Scientist: The target is a GAF domain-containing protein: MMHDYQAMIDQLRESLNVDFIGLAMPSDLILQTDIHWRYVSGETNERYKKIELKKGKGVAGIVIKTGRDWIELDIESSSLQTHLFDFPIIRFEKLTNFIAVPLWKYNKVAAVLLIGNRSKRPFTLTMHEQLKTSIEQGLGAFYRKDVINSVKA

The starting design is a 65-residue minibinder: DIELTLEVLYKIYRAKKRGKPADFSKLDYPENQEKAKQYQALSPEEQQRYIELAERYFERNFGDR

Backbone model:
């Protein structure tokens, strides 16, 4: 089954009413590395095409390594601000916040979906709940994998 | 019901975890300021509902962050 990921993220960006969406994928799924932004929506230039990340590097590489959602509500007030050189998608697209989530295939993190706004425009609770609902059953060939966390006192 | 931004909700969550009143003084975007003002105008009982929402929301989604 062939999926139109560009159309999917264009539609998602419109429905969430956010400034930017990116979908990153590793070229080497075994090692989960050689990570590129394969599809973007709302981009302001084409510099995302030059980004190449290793596992554990950049927003996408860190999410691939951790397998966990990563939310930065205000990058300016975050420790990330002093390390923006290490996060080219944030720098190139001038993001002021982001939500980045892992997507799974073959029991591995195989994509990262990034949602971001510019100019300090905030995320709402409604938008984040819509995002979760929209990808609950997956995105194309990718799935969301919920880890049941047991919380011990 | 108030539709809070995630920044306002997070400030509420952090205040609960620290045992301190929520501090909205550094929010500079108009929508954040408006939502903080709406929350601050609520009764303590109604504020408690949003505190509980914030706890459930951030613990459920990001536990131990």
């Amino acid at each position: 089954m062939m999926h139109d990921y560009q159309a999917m993220i264009d539609q998602l960006r419109e429905s969430l009413n956010v400034d930017f969406i990116g979908l990153a994928m590793p070229s080497d799924l075994i090692l989960q590395t050689d990570i590129h932004w394969r599809y973007v929506s709302g981009e302001t230039n084409e510099r995302y095409k030059k980004i190449e990340l290793k596992k554990g590097k950049g927003v996408a590489g860190i999410v691939i390594k951790t397998g966990r959602d990563w939310i930065e509500l205000d990058i300016e007030s975050s420790s990330l601000q002093t390390h923006l050189f290490d996060f080219p998608i944030i720098r190139f697209e001038k993001l002021t916040n982001f939500i980045a989530v892992p997507l799974w295939k073959y029991n591995k993190v195989a994509a990262v979906l990034l949602i971001g706004n510019r100019s300090k425009r905030p995320f709402t609770l409604t938008m984040h709940e819509q995002l979760k609902t929209s990808i609950e059953q997956g995105l194309g060939a990718f799935y969301r994998k919920d880890v049941i966390n047991s919380v011990k006192a | 019901d108030i539709e809070l931004t995630l920044e306002v909700l997070y400030k509420i969550y952090r205040a609960k975890k620290r045992g301190k009143p929520a501090d909205f003084s550094k929010l500079d975007y108009p929508e954040n300021q408006e939502k903080a003002k709406q929350y601050q105008a609520l009764s303590p009982e109604e504020q408690q509902r949003y505190i509980e929402l914030a706890e459930r929301y951030f613990e459920r989604n990001f536990g131990d962050r």

How does it sit?

Colleague: All the structures and binding outcomes here are computed, not measured. Binder L6, in helix 1, nestles among target L73, F123, T124, L125 and H128. The backbones of binder L4 and L6 hydrogen-bond to those of target L125 and F123, while binder E3 bonds to target T124 and T126. Binder Y29 lies along the target's K120–P122 loop, and helix 3 rests on target I71, L125 and H128.

Scientist: What does the mutation N61Y do in helix 3?

Colleague: It is predicted to boost binding. The asparagine only grazed target K132, whereas tyrosine lies against target D69, I71 and H128. Its broad ring probably covers surface that the short amide could not. This becomes the working design.

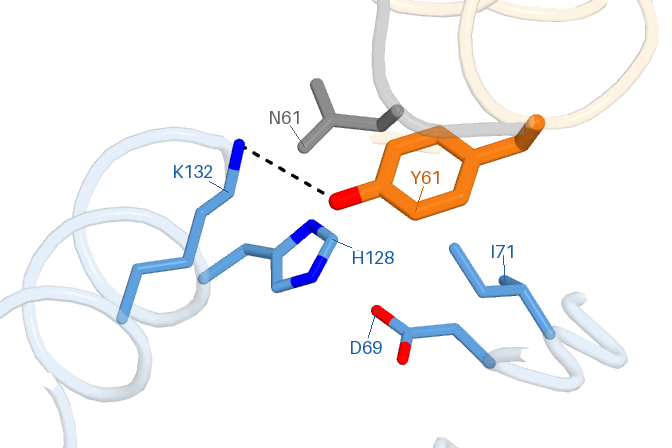
N61Y near target D69, I71, H128 and K132, with the old binder laid onto the new pose, the old side chain gray, the new one orange and target residues blue. In every panel, a dashed line is a polar contact in that particular model; the discussion ignores those that don't recur across predictions.

Scientist: What about E3R/Y29E, both in binder loops?

Colleague: The pair is predicted to be strongly deleterious and is dropped. No reliable pose emerges. Losing the glutamate's hydrogen bond to target T126 could matter, as could losing the ring against target K120–P122, but this trial cannot separate them.

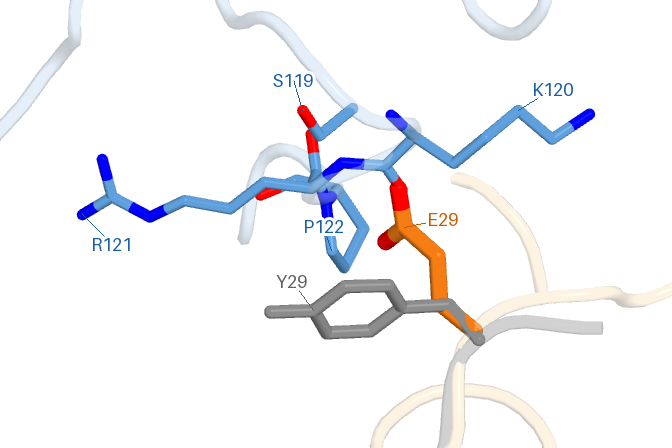
Y29E near target S119, K120, R121 and P122, with the variant laid onto the earlier design's pose.

Scientist: And Y61T?

Colleague: Threonine is predicted to diminish binding, so Y61 stays. The contacts with target D69, I71 and H128 go, and nothing lasting replaces them. Like asparagine, threonine seems too short.

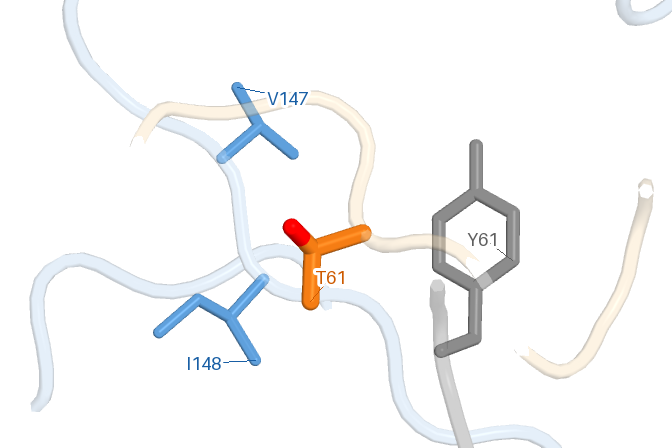
Y61T with target V147 and I148, the old binder laid onto the new pose.

Scientist: How does E7N/Y57F, in helices 1 and 3, fare?

Colleague: It is predicted to be beneficial, and both mutations are kept. Binder E7 sat near the like-charged target D74, while neutral N7 hydrogen-bonds to the backbone of target L73. F57 gives up a hydrogen bond to target H128 but still lies against it and L125. Binder R60 also gains a salt bridge with target D69. Relieving repulsion is a plausible cause, though neither mutation is tested alone.

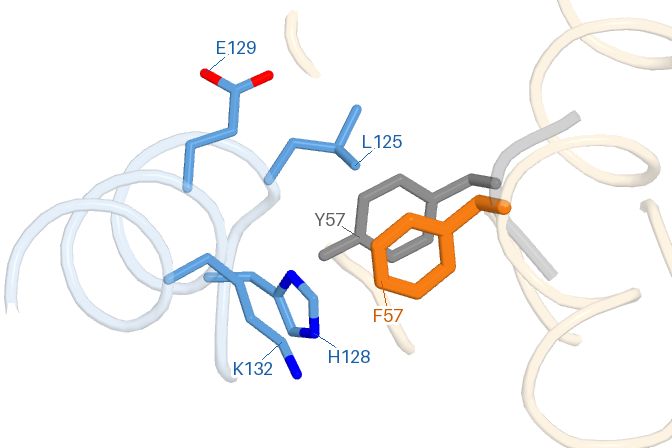
Y57F beside target L125, H128, E129 and K132.

Scientist: What comes of N32H/R60T, in helices 2 and 3?

Colleague: That is predicted to be neutral and is not adopted. Histidine touches target P122, as asparagine did. Threonine loses the arginine's salt bridges to target D69 and D146, but also escapes the positive charges of target K132 and R144, so the effects may cancel.

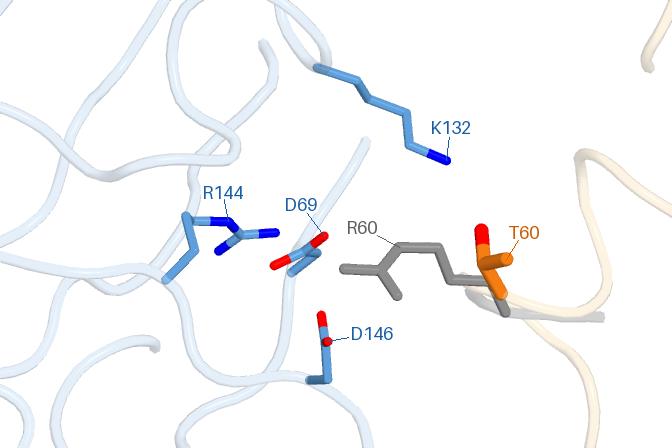
R60T with target D69, K132, R144 and D146.

Scientist: And E31Y, in helix 2?

Colleague: The predictions favor it as beneficial, and it joins the working design. The glutamate rested on target P122, yet tyrosine only brushes P122 and T124, so its own contacts don't explain the gain. Elsewhere, binder L4 recovers a backbone bond to target L125 that had lapsed with E7N/Y57F.

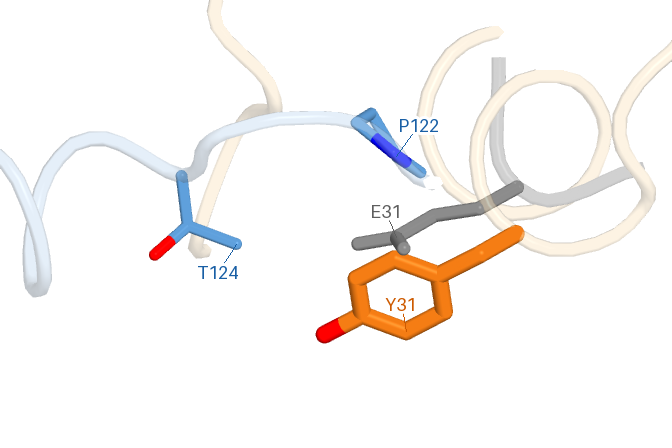
E31Y near target P122 and T124.

Scientist: What happens with Y10L/R60Y, in helices 1 and 3?

Colleague: Together they are predicted to boost binding, and both carry forward. Leucine keeps the contact with target L73, a natural hydrophobic partner. Binder R60 had a salt bridge to target D146 but sat near the positive K132. Y60 instead leans on target D69 and hydrogen-bonds to both D69 and R144. An uncharged polar ring may suit this patch of mixed charges, though the credit belongs to the pair.

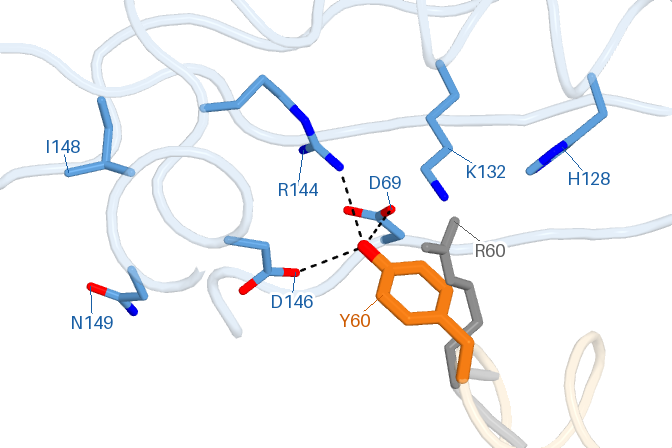
R60Y among target D69, H128, K132, R144 and D146.

Scientist: What about L4W/T5F, in the N-terminal loop?

Colleague: Predicted binding is sharply diminished, so neither is kept. W4 retains the backbone bond to target L125, and F5 adds target T124 to the threonine's contact with P122. However, binder L6 loses target H128, and binder N32 loses P122. The bulky rings may unsettle their neighbors.

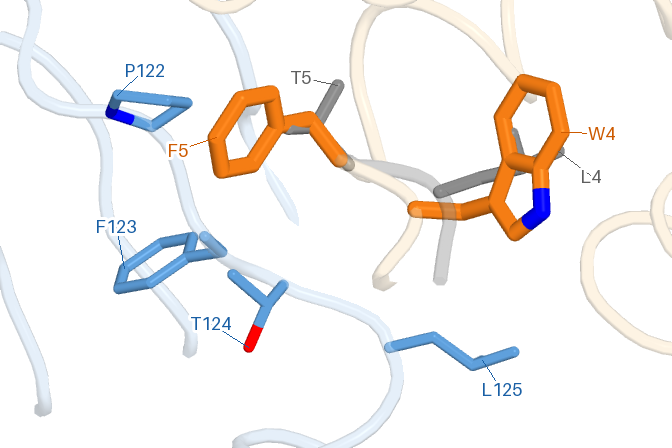
L4W/T5F along target P122, F123, T124 and L125.

Scientist: And Y29W/Y31E, around the start of helix 2?

Colleague: It is predicted to leave binding about the same, and the working design stands. Tryptophan keeps the tyrosine's hold on target K120–P122 and extends to D74, T96 and N97, while E31 settles back onto target P122. Perhaps offsetting that, binder D28 nears the like-charged target D74, and binder E3, L4 and L6 each lose some contact.

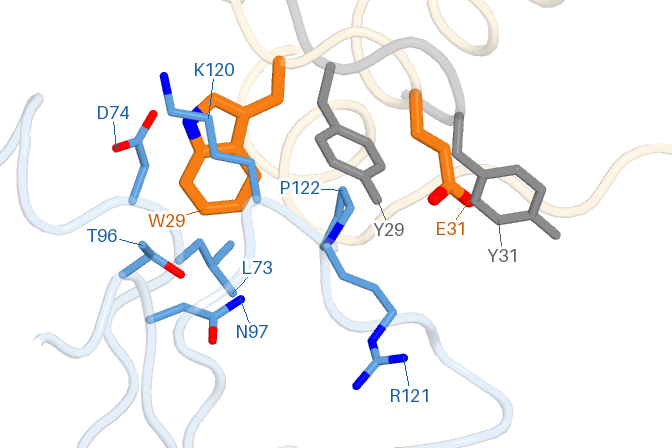
Y29W/Y31E with target D74, T96, N97, K120, R121 and P122.

Scientist: What does Y29W do alone?

Colleague: Alone it is predicted to be deleterious, so Y29 remains. The larger ring makes the same extra contacts, but binder D28 again approaches target D74, and binder F62 leaves target I71. Covering more surface may come at a cost to the overall fit. Glutamate at binder position 31 apparently compensates for W29, although tyrosine was preferred there alongside Y29.

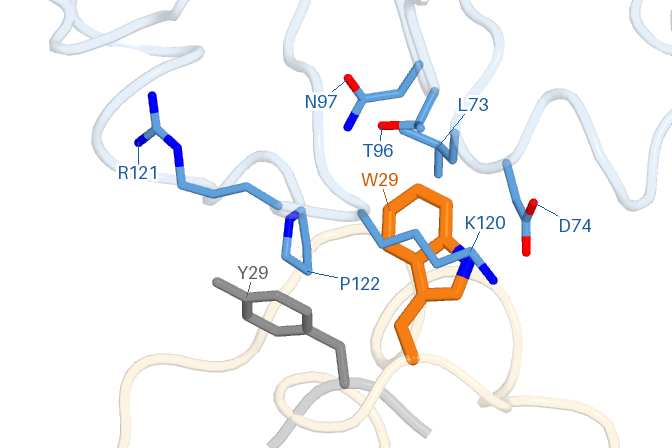
Y29W with target D74, T96, N97, K120, R121 and P122.

Scientist: How about Y60E, in helix 3?

Colleague: It is predicted to be severely deleterious and is set aside. The pose shifts, the hydrogen bonds to target D69 and R144 vanish, and the glutamate merely skims target K57. Since threonine was tolerated here in an earlier pair, repulsion from target D69 and D146 may add to the loss of the ring.

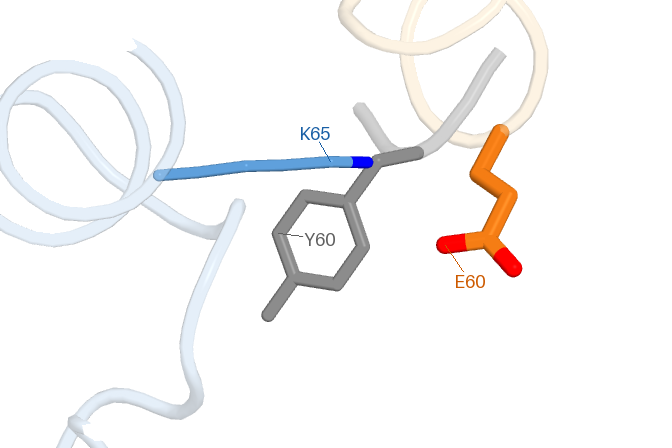
Y60E with target K65, the old binder laid onto the new pose.

Scientist: And its neighbor, E59D?

Colleague: That mutation is predicted to be neutral and is not taken up. Neither side chain makes lasting contact with the target, and the charge is unchanged.

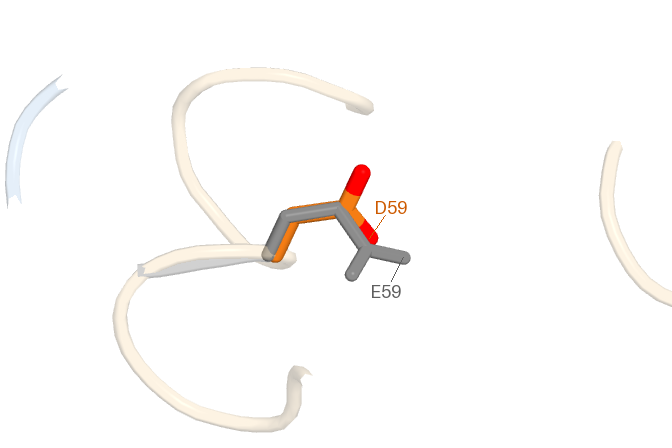
E59D, with no target residue close enough to draw.

Scientist: What does L6E/L10Y do in helix 1?

Colleague: It is predicted to diminish binding greatly and is discarded. There is no dependable pose to inspect. Binder L6 sat among target L73, F123 and L125, where burying a charge should be costly. Earlier designs accommodated Y10 against target L73, so L6E is the likelier cause, though it isn't isolated.

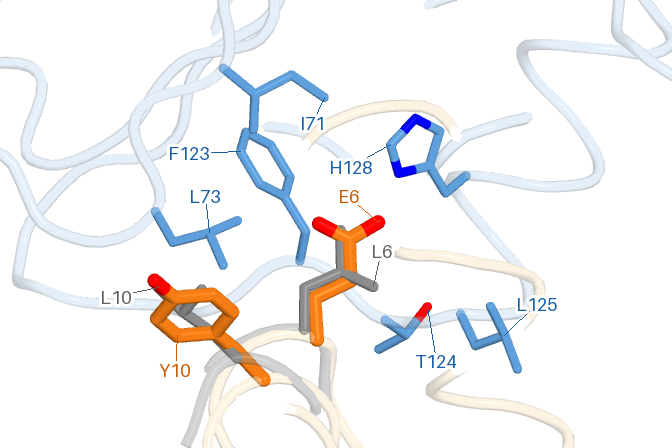
L6E/L10Y with target I71, L73, F123, T124, L125 and H128.

Scientist: And E3R/R65E, at the binder's two ends?

Colleague: A strongly deleterious effect is predicted, so the working design is unchanged. Again the pose is uncertain. Binder E3 accepted hydrogen bonds from target T124 and T126, a role arginine cannot fill. R65E might be expected to relieve repulsion from target R68. Both pairs containing E3R lose their pose, which makes that mutation suspect without proving it responsible.

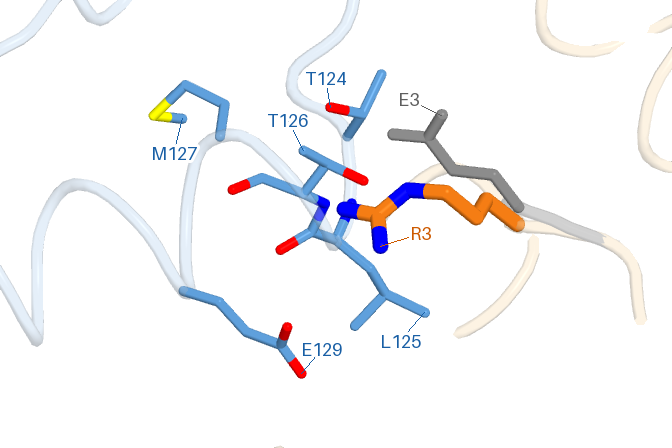
E3R near target T124, L125 and T126, with the variant laid onto the earlier design's pose.

Scientist: What about Y61K?

Colleague: Lysine is predicted to cut binding sharply, and Y61 is retained. By now the tyrosine lies against target D69, W70, I71 and H128, hydrogen-bonding to the histidine. Lysine keeps only I71, and binder L6 and Y60 also lose contacts. Length seems a poor substitute for a flat ring.

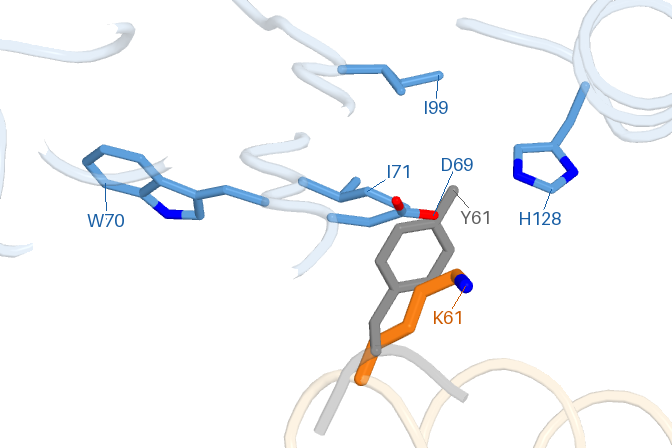
Y61K with target D69, W70, I71, I99 and H128.

Scientist: And L4Q, in the N-terminal loop?

Colleague: It is predicted to be highly deleterious, so L4 stays. Glutamine preserves the backbone pairing with target L125 and adds hydrogen bonds to L125 and T126, but binder E3 loses its side-chain bonds to target T124 and T126. Q4 may compete with E3 for that site.

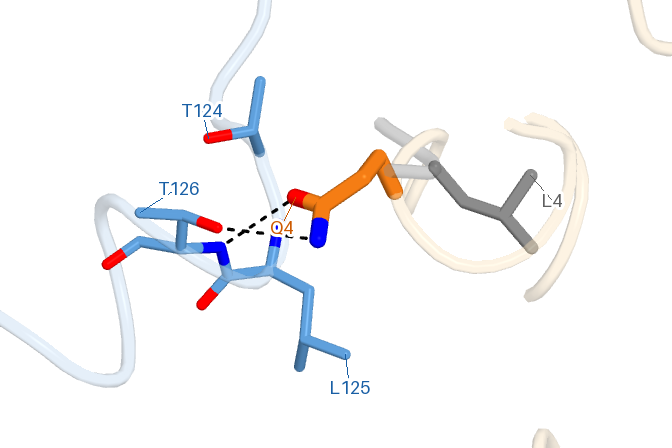
L4Q beside target T124, L125 and T126.

Scientist: Which design comes out best overall?

Colleague: The one carrying E7N/Y10L/E31Y/Y57F/R60Y/N61Y, which is predicted to bind far better than the start, with a confidently modelled interface.

Its sequence is: DIELTLNVLLKIYRAKKRGKPADFSKLDYPYNQEKAKQYQALSPEEQQRYIELAERFFEYYFGDR

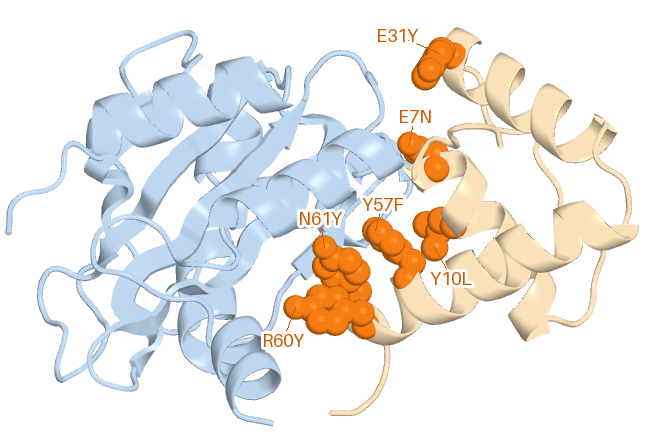
The final complex, with the target pale blue, the binder pale orange and side chains that differ from the start as orange spheres.

Scientist: So what does this target want from a binder?

Colleague: The predictions favor a hydrophobic center, with binder L6, L9, L10, F57 and F58 covering the surface around target L73, L125 and H128. Beside it, they favor E3 as a hydrogen-bond acceptor for target T124 and T126, leucine at position 4 with its backbone paired to target L125, and uncharged N7 near target D74.

Tyrosine is preferred at binder position 61, against target D69–I71 and H128, and at 29, along target K120–P122. It also suits 60, between target D69 and R144, and 31, for less clear reasons.

They disfavor glutamate at binder position 60, a short side chain or lysine at 61, glutamine at 4, and Y29W alone. On the evidence of paired mutations only, they also argue against arginine at 3, bulky rings at 4 and 5, and a charge at 6. Extra contacts are no reason to keep a mutation when they come at the expense of these anchors.